Biochemist: The target is a transporter from Burkholderiales, possibly just one domain of it: MSSLPPPSSPPSAPPAHPPAQARNPLHGLTLEAIVTALADYYGWEGLAERIPVRCFSHEPSVGSSLKFLRKTPWAREKVEGLYLFTLRESRRAQGGRSSEQSPR

The starting design is a 94-residue minibinder: MKLKDLIELYGEKYPGGTAMLGDALADKNKDKLDEELTLEKLEEYYNQLVDIAENQMVPPSEAKKNSKLGKISRKMMKDSKEFFKEIYEELKNQ

Co-folded model of the target and the binder:
Amino acid sequence: MSSLPPPSSPPSAPPAHPPAQARNPLHGLTLEAIVTALADYYGWEGLAERIPVRCFSHEPSVGSSLKFLRKTPWAREKVEGLYLFTLRESRRAQGGRSSEQSPR
Amino acid sequence: MKLKDLIELYGEKYPGGTAMLGDALADKNKDKLDEELTLEKLEEYYNQLVDIAENQMVPPSEAKKNSKLGKISRKMMKDSKEFFKEIYEELKNQ
Repeated sequence: MSSLPPPSSPPSAPPAHPPAQARNPLHGLTLEAIVTALADYYGWEGLAERIPVRCFSHEPSVGSSLKFLRKTPWAREKVEGLYLFTLRESRRAQGGRSSEQSPR
Repeated sequence: MKLKDLIELYGEKYPGGTAMLGDALADKNKDKLDEELTLEKLEEYYNQLVDIAENQMVPPSEAKKNSKLGKISRKMMKDSKEFFKEIYEELKNQ
């Protein structure tokens, strides 16, 4: 139950009935929560390798990252996409049914 | 060819981190995505792309290092230069 930081609710599996047509599957999550979770999961160095933007490699912090991402839609989209990918991979690892820990 | 077509081709050829430069260029020029490219505009967009890479992504001091991020940066810039040269030659020969 630690795949996501709990911004305002207890950690849990995704809802059993998410809207299939939701345009923002991250509804209810703040950008701060997303960045915090990614930095905790990958570390700032790992995050910078995946999304090579200055705020993740040069004196990185959640605050400086939020300042950049809020005014930089292309970067925010990449961060949100990485978060969704990470969530899916965390659920697979939590399921423990496959020895494939990396994409093949 | 329009600017948005350039961005789409760039992302198709260089997926992942390298494509992020194209997305950044598109964001900077979002009011011009439907404009037709000229050789002059292509050169201007390449210069903007280099500026974005150095100021928003990986600065030159980090790009020179023998590090994983430095290697990523140098590959992004090499790919970008090659791509823009190819498009330039295509436009020139039309």

How does it sit?

Structural biologist: On binder helix 2, Met20 lies against the target's Ile51, Pro52 and Lys78, Asp23 forms a salt bridge with that lysine, and Ala24 and Asp27 touch target Trp74. On helix 3, Gln56 and Met57 make backbone hydrogen bonds to target Arg54, with Gln56 also meeting target Phe68, and Met57 target Pro52 and Trp74. On helix 5, Lys68 and Ile72 rest against target Glu49, the lysine forming a salt bridge. All structures and binding effects here are computed and have not been tested experimentally.

Biochemist: Do the binder replacements D27E/P60A help or harm binding?

Structural biologist: They help, by prediction, and this becomes the working design. Glu27 keeps the contact with target Trp74, hydrogen-bonds to its backbone and also reaches Pro73, plausibly thanks to its extra methylene. Position 60, on helix 4, has no steady contact either way, but the two effects can't be separated.

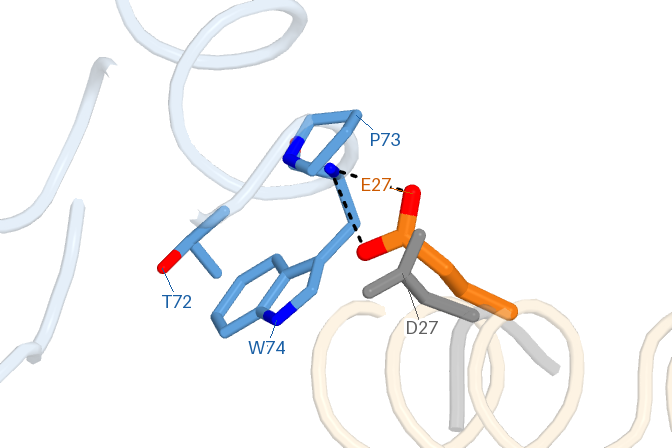
D27E near target Thr72, Pro73 and Trp74, with the old side chain gray, the new one orange and target residues blue. Dashes in these pictures mark polar contacts in a single prediction; some don't hold up in repeat predictions, and the text doesn't count them.

Biochemist: Is M57W/K68E a better binder than the working design?

Structural biologist: No, it is predicted to be far poorer, with no reliable pose. Tryptophan may be too bulky where methionine lay against target Pro52 and Trp74, and Glu68 would put a negative charge beside target Glu49.

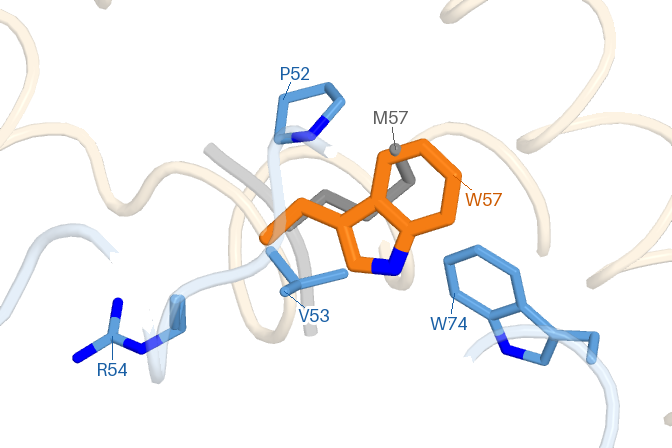
M57W laid onto the earlier pose, near target Pro52, Arg54 and Trp74.

Biochemist: Does E27L/P59W make the binder less sticky?

Structural biologist: Yes, far less in the prediction, and its placement is uncertain. Leucine's side chain cannot hydrogen-bond to the backbone of target Trp74, while a large ring replaces the loop proline that touched target Arg54. Either could be responsible.

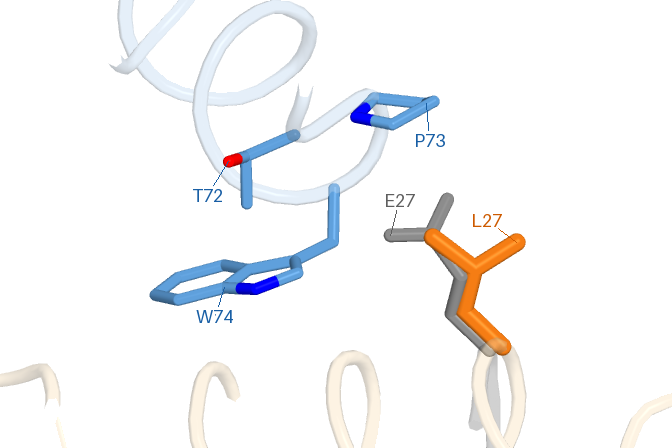
E27L laid onto the earlier pose, near target Pro73 and Trp74.

Biochemist: Does M20I help or harm?

Structural biologist: It harms predicted binding. Isoleucine touches the same target residues as methionine: Ile51, Pro52, Trp74 and Lys78. Elsewhere hydrogen bonds rearrange, and binder Gln56 loses one to target Trp74. Perhaps the branched side chain fits less comfortably than flexible methionine.

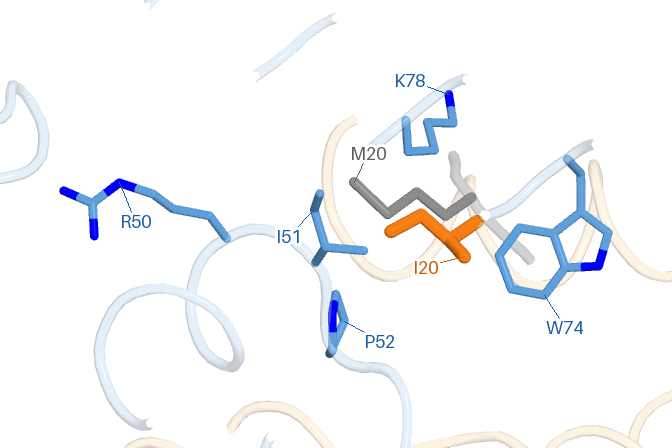
M20I beside target Ile51, Pro52, Trp74 and Lys78.

Biochemist: Would L69F be a better binder?

Structural biologist: No, a much poorer one, as modelled. On helix 5, leucine only grazed target Ala48, Pro52 and Ser57. Phenylalanine presses against Ala48 and Ser57, but binder Ile72 loses target Glu49, suggesting that the ring displaces its own helix.

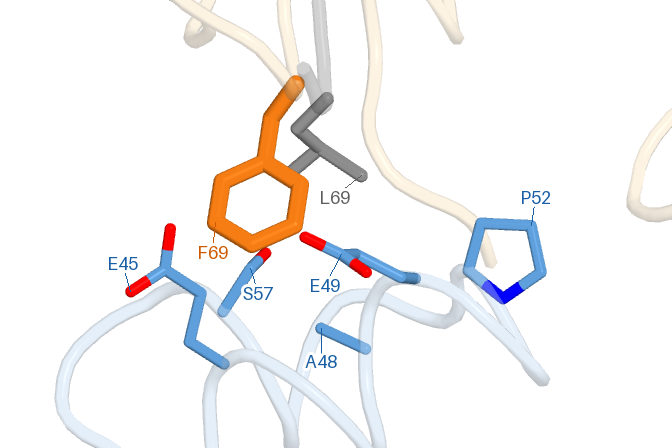
L69F near target Ala48, Pro52 and Ser57.

Biochemist: Is the binder less sticky with G17M?

Structural biologist: Yes, it is expected to be far less sticky, and no convincing pose emerges. The glycine on helix 2 just brushes target Pro52, so there may be no room for a long side chain.

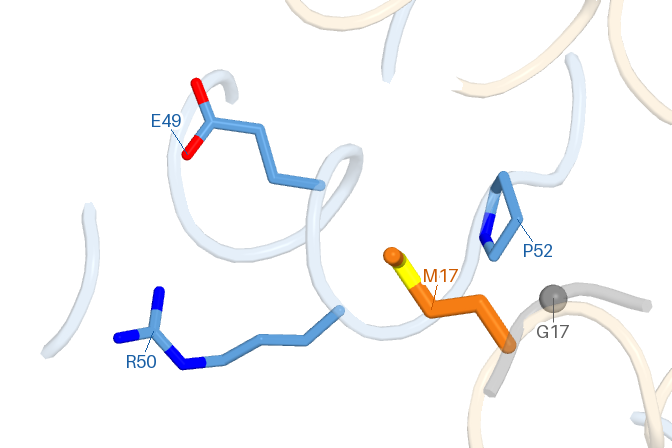
G17M laid onto the earlier pose, near target Glu49, Arg50 and Pro52.

Biochemist: Does I72P help or harm binding?

Structural biologist: It does great predicted harm, leaving no trustworthy pose. Isoleucine lay against target Glu49 and Pro52. Proline offers less surface and lacks the backbone NH that a helix needs, so it probably distorts helix 5.

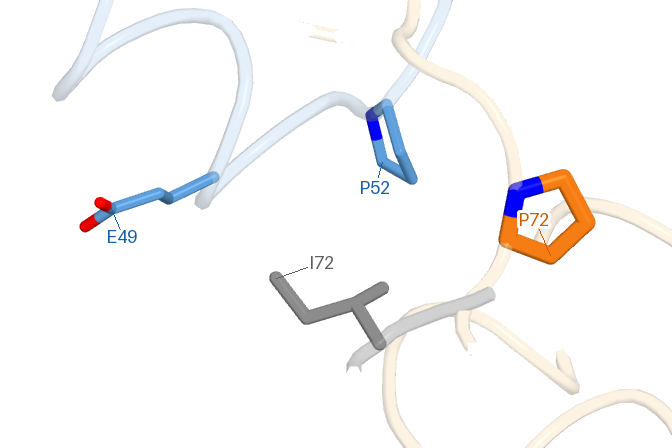
I72P laid onto the earlier pose, beside target Glu49 and Pro52.

Biochemist: Is Q56R/K68R better than the working design?

Structural biologist: No, predicted binding is far poorer and the pose unresolved. Binder Gln56 touched target Phe68 and hydrogen-bonded to Trp74, a snug setting that may not take arginine. Arg68 keeps a charge suited to target Glu49, but its own effect is unknown.

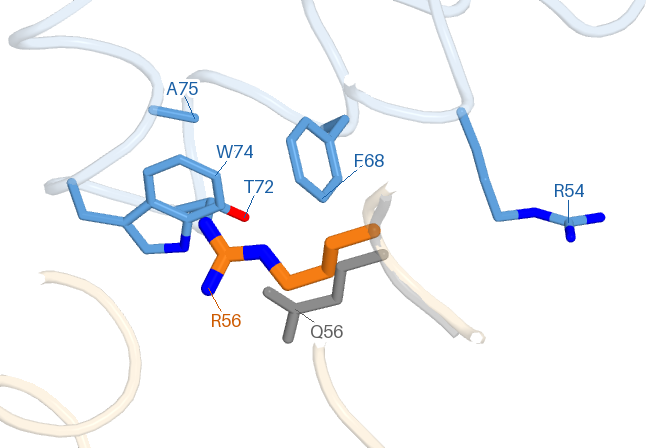
Q56R laid onto the earlier pose, near target Arg54, Phe68 and Trp74.

Biochemist: Does R74K, on binder helix 5, reduce stickiness?

Structural biologist: No, it is predicted to be stickier, and joins D27E/P60A in the working design. Neither side chain steadily touches the target, so direct contacts don't explain it. Elsewhere, binder Glu54, Val58 and Asn66 gain hydrogen bonds to target Arg54, Pro52 and Glu45 respectively, while binder Met57 loses its bond to Arg54.

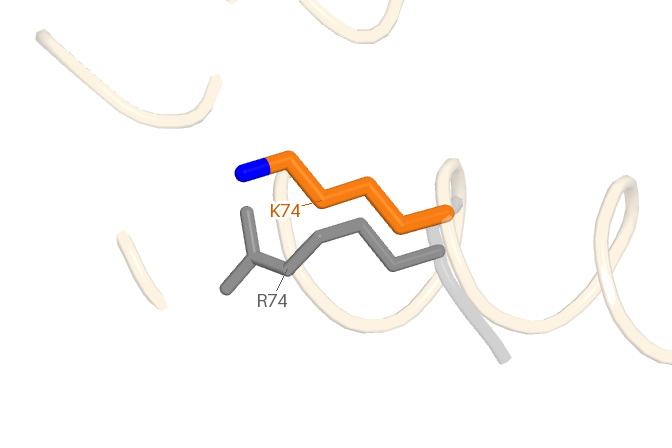
R74K, with no target residue close enough to be drawn.

Biochemist: Does D23R/L69A help or harm?

Structural biologist: It harms greatly, by computation. Arg23 finds a salt bridge with target Glu77, but puts a like charge near Lys78, the aspartate's former partner. Ala69 keeps target Ala48 but loses Glu49, and binder Lys68 loses its salt bridge there. Both regions may contribute.

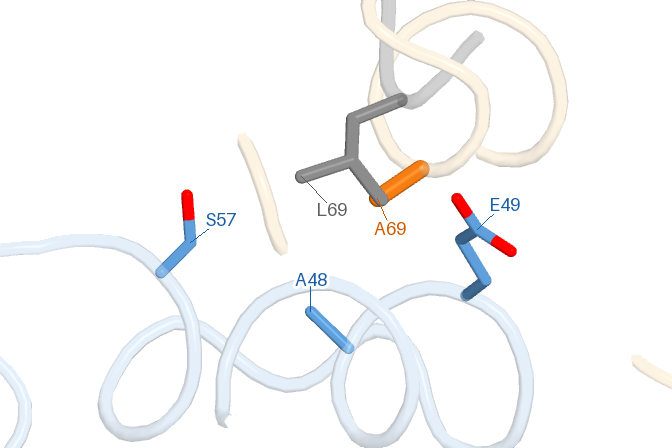
L69A near target Ala48, Glu49 and Ser57.

Biochemist: Is V58N/I72V a better binder?

Structural biologist: No, it is modelled as far poorer, without a dependable pose. The binder's loop valine lay against target Pro52 and Val53, a nonpolar surface that probably suits asparagine badly. Val72 also shortens the side chain that reached target Glu49 and Pro52.

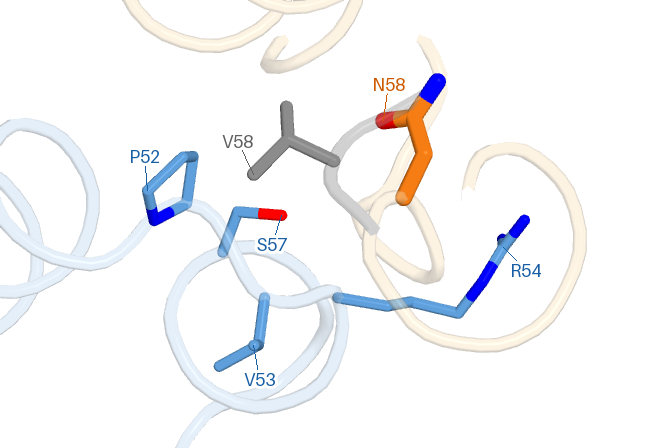
V58N laid onto the earlier pose, near target Pro52, Val53 and Arg54.

Biochemist: Does M20Q/V58F leave it less sticky?

Structural biologist: Yes, much less by prediction, with the pose in doubt. Glutamine brings a polar amide where methionine nestled among target Ile51, Pro52, Trp74 and Lys78, and Phe58 may crowd target Pro52 and Val53.

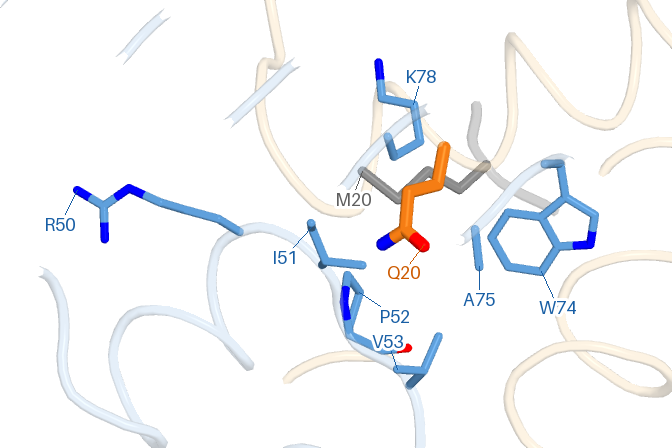
M20Q near target Ile51, Pro52, Trp74 and Lys78.

Biochemist: Does P15I/G17A help or harm?

Structural biologist: It helps predicted binding, and both replacements enter the working design. Loop position 15 still has no steady contact, and Ala17 grazes target Pro52 as glycine did. Binder Met57 regains its backbone bond to target Arg54, while binder Glu54 and Val58 lose theirs to the target. Alanine may steady helix 2, but the contacts don't settle the cause.

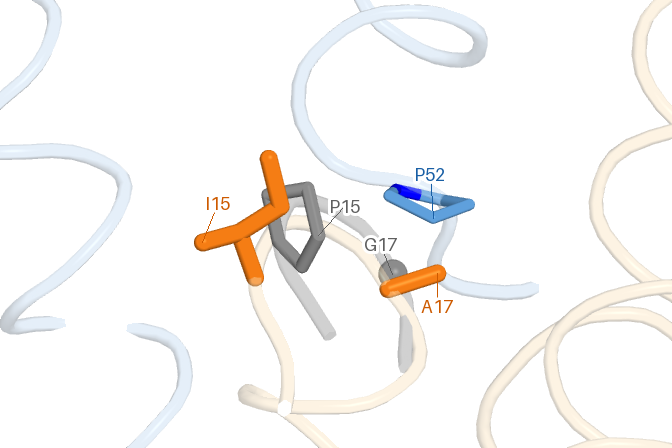
G17A and P15I, with target Pro52.

Biochemist: Is Q56K/E62N a better binder than that?

Structural biologist: No, it is expected to be far poorer, and has no credible pose. Lysine puts a positive charge near target Arg54 and Trp74, where neutral glutamine made hydrogen bonds. Binder Glu62, on helix 4, had no steady contact, though removing its charge could matter too.

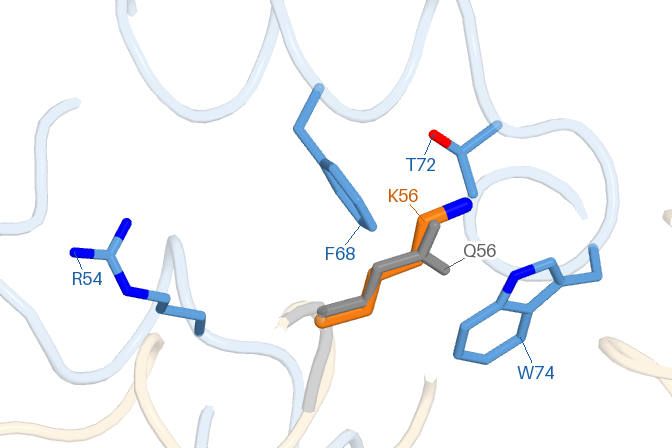
Q56K laid onto the earlier pose, near target Arg54, Phe68 and Trp74.

Biochemist: Does stickiness fall with A24V/E62M?

Structural biologist: Yes, steeply in the prediction, and no pose is convincing. Binder Ala24 sat against target Trp74, where branched valine may not fit. Position 62 again loses its charge, so the cause is ambiguous.

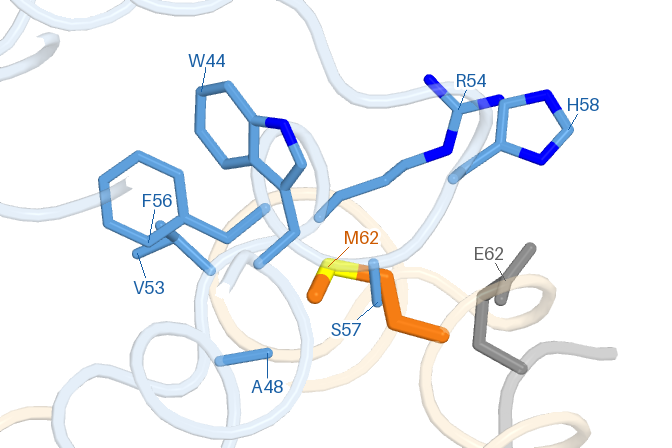
E62M laid onto the earlier pose, near target Arg54, Ser57 and His58.

Biochemist: Does M57I/L69V help or harm?

Structural biologist: The predicted harm is large, and the placement unreliable. Methionine lay against target Pro52 and Trp74, and leucine against Ala48. Both new side chains branch next to the backbone, which may shorten their reach and suit their helices less.

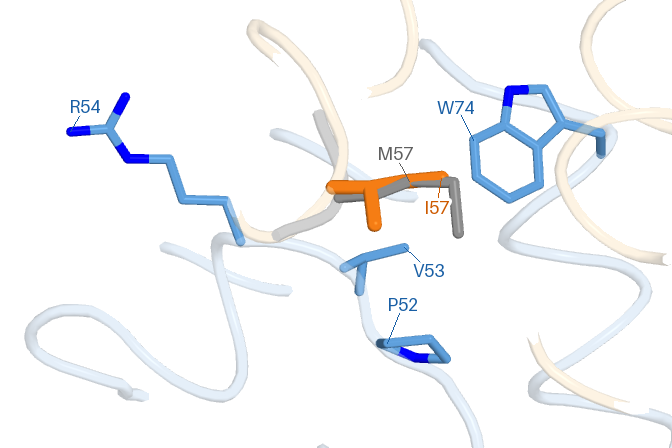
M57I near target Pro52, Arg54 and Trp74.

Biochemist: Does A24W/Q56S bind better than the working design?

Structural biologist: No, far worse, as computed. Trp24 keeps target Trp74 and adds Val53 and Phe68, while Ser56 retains only the backbone bond to Arg54. Binder Glu27 loses target Pro73 and its hydrogen bond to Trp74, and Met57 loses Trp74 as well. The new ring seems to gain contacts at its neighbours' expense, though serine may share the blame.

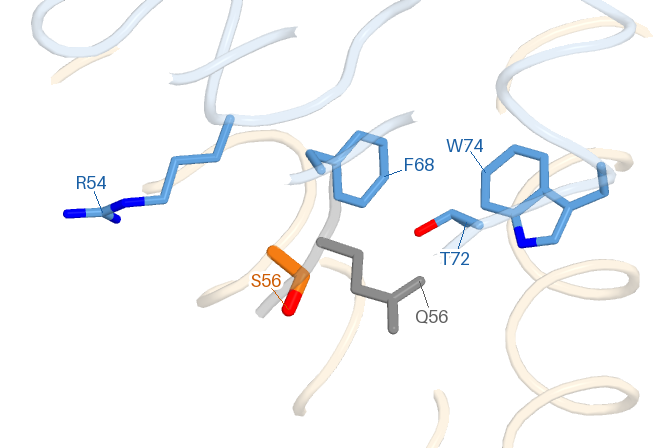
Q56S near target Arg54, Phe68 and Trp74.

Biochemist: Is A17Q/E62Q less sticky?

Structural biologist: Yes, far less is the prediction. Gln17 sits more firmly on target Pro52 than alanine and hydrogen-bonds to the backbone of Glu49, while Gln62 skims target Arg54. These gains don't explain the loss; crowding at 17 or the missing charge at 62 might.

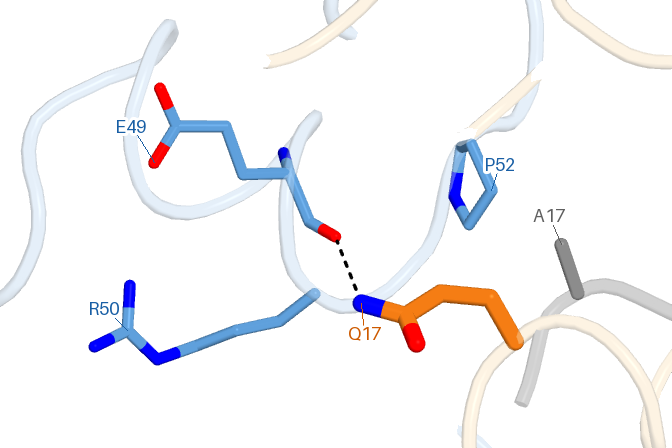
A17Q near target Glu49, Arg50 and Pro52.

Biochemist: Does A24N/K68I help or harm?

Structural biologist: It harms predicted binding severely, with no settled pose. Asparagine puts a larger, polar group against target Trp74, and isoleucine cannot make lysine's salt bridge with target Glu49. The working design stays unchanged.

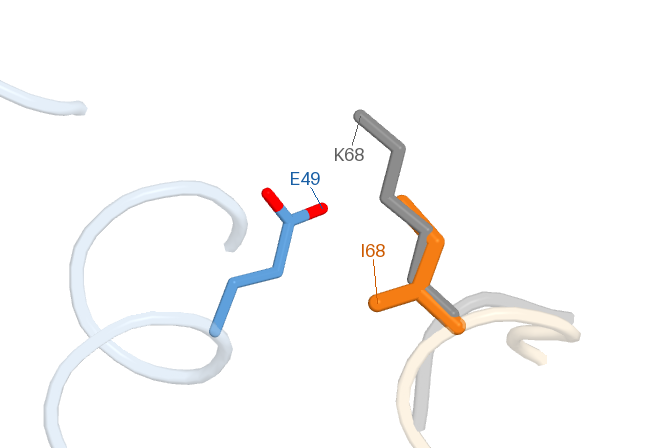
K68I laid onto the earlier pose, beside target Glu49.

Biochemist: Which design is best overall?

Structural biologist: The one carrying P15I/G17A/D27E/P60A/R74K, which has a confidently modelled interface and is predicted to bind far better than the start.

Its sequence is: MKLKDLIELYGEKYIGATAMLGDALAEKNKDKLDEELTLEKLEEYYNQLVDIAENQMVPASEAKKNSKLGKISKKMMKDSKEFFKEIYEELKNQ

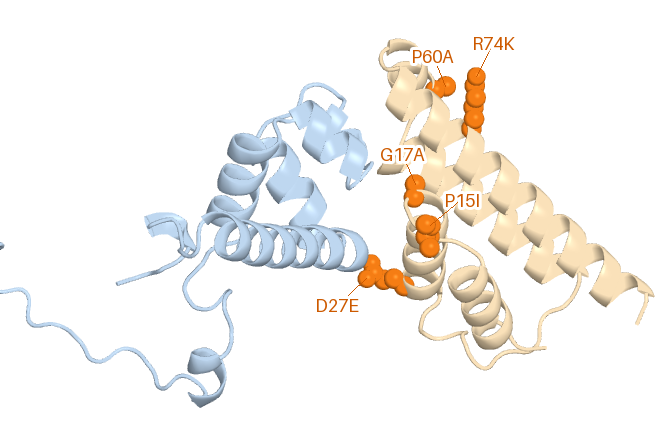
The final complex, with the target pale blue, the binder pale orange and side chains that differ from the start as orange spheres.

Biochemist: What does this target want from a binder?

Structural biologist: The predictions favor close, nonpolar cover of target Ile51, Pro52 and Trp74: flexible methionines at binder positions 20 and 57, valine at 58, and small residues at 17 and 24. On helix 5, they favor Leu69 against target Ala48 and Ile72 against Glu49 and Pro52.

Around that core, they favor binder Asp23 opposite target Lys78, Lys68 opposite Glu49, Glu27 reaching the backbone of Trp74, and neutral Gln56 hydrogen-bonding to Arg54 and Trp74. Binder Glu62 seems worth keeping despite its lack of steady contact. Many of these preferences come from paired replacements and remain tentative.

They disfavor bulky side chains in tight spaces, polar groups on the nonpolar patch, like charges facing each other, and proline within helix 5. Extra contacts at one position are no sure gain, especially when neighbouring residues lose theirs.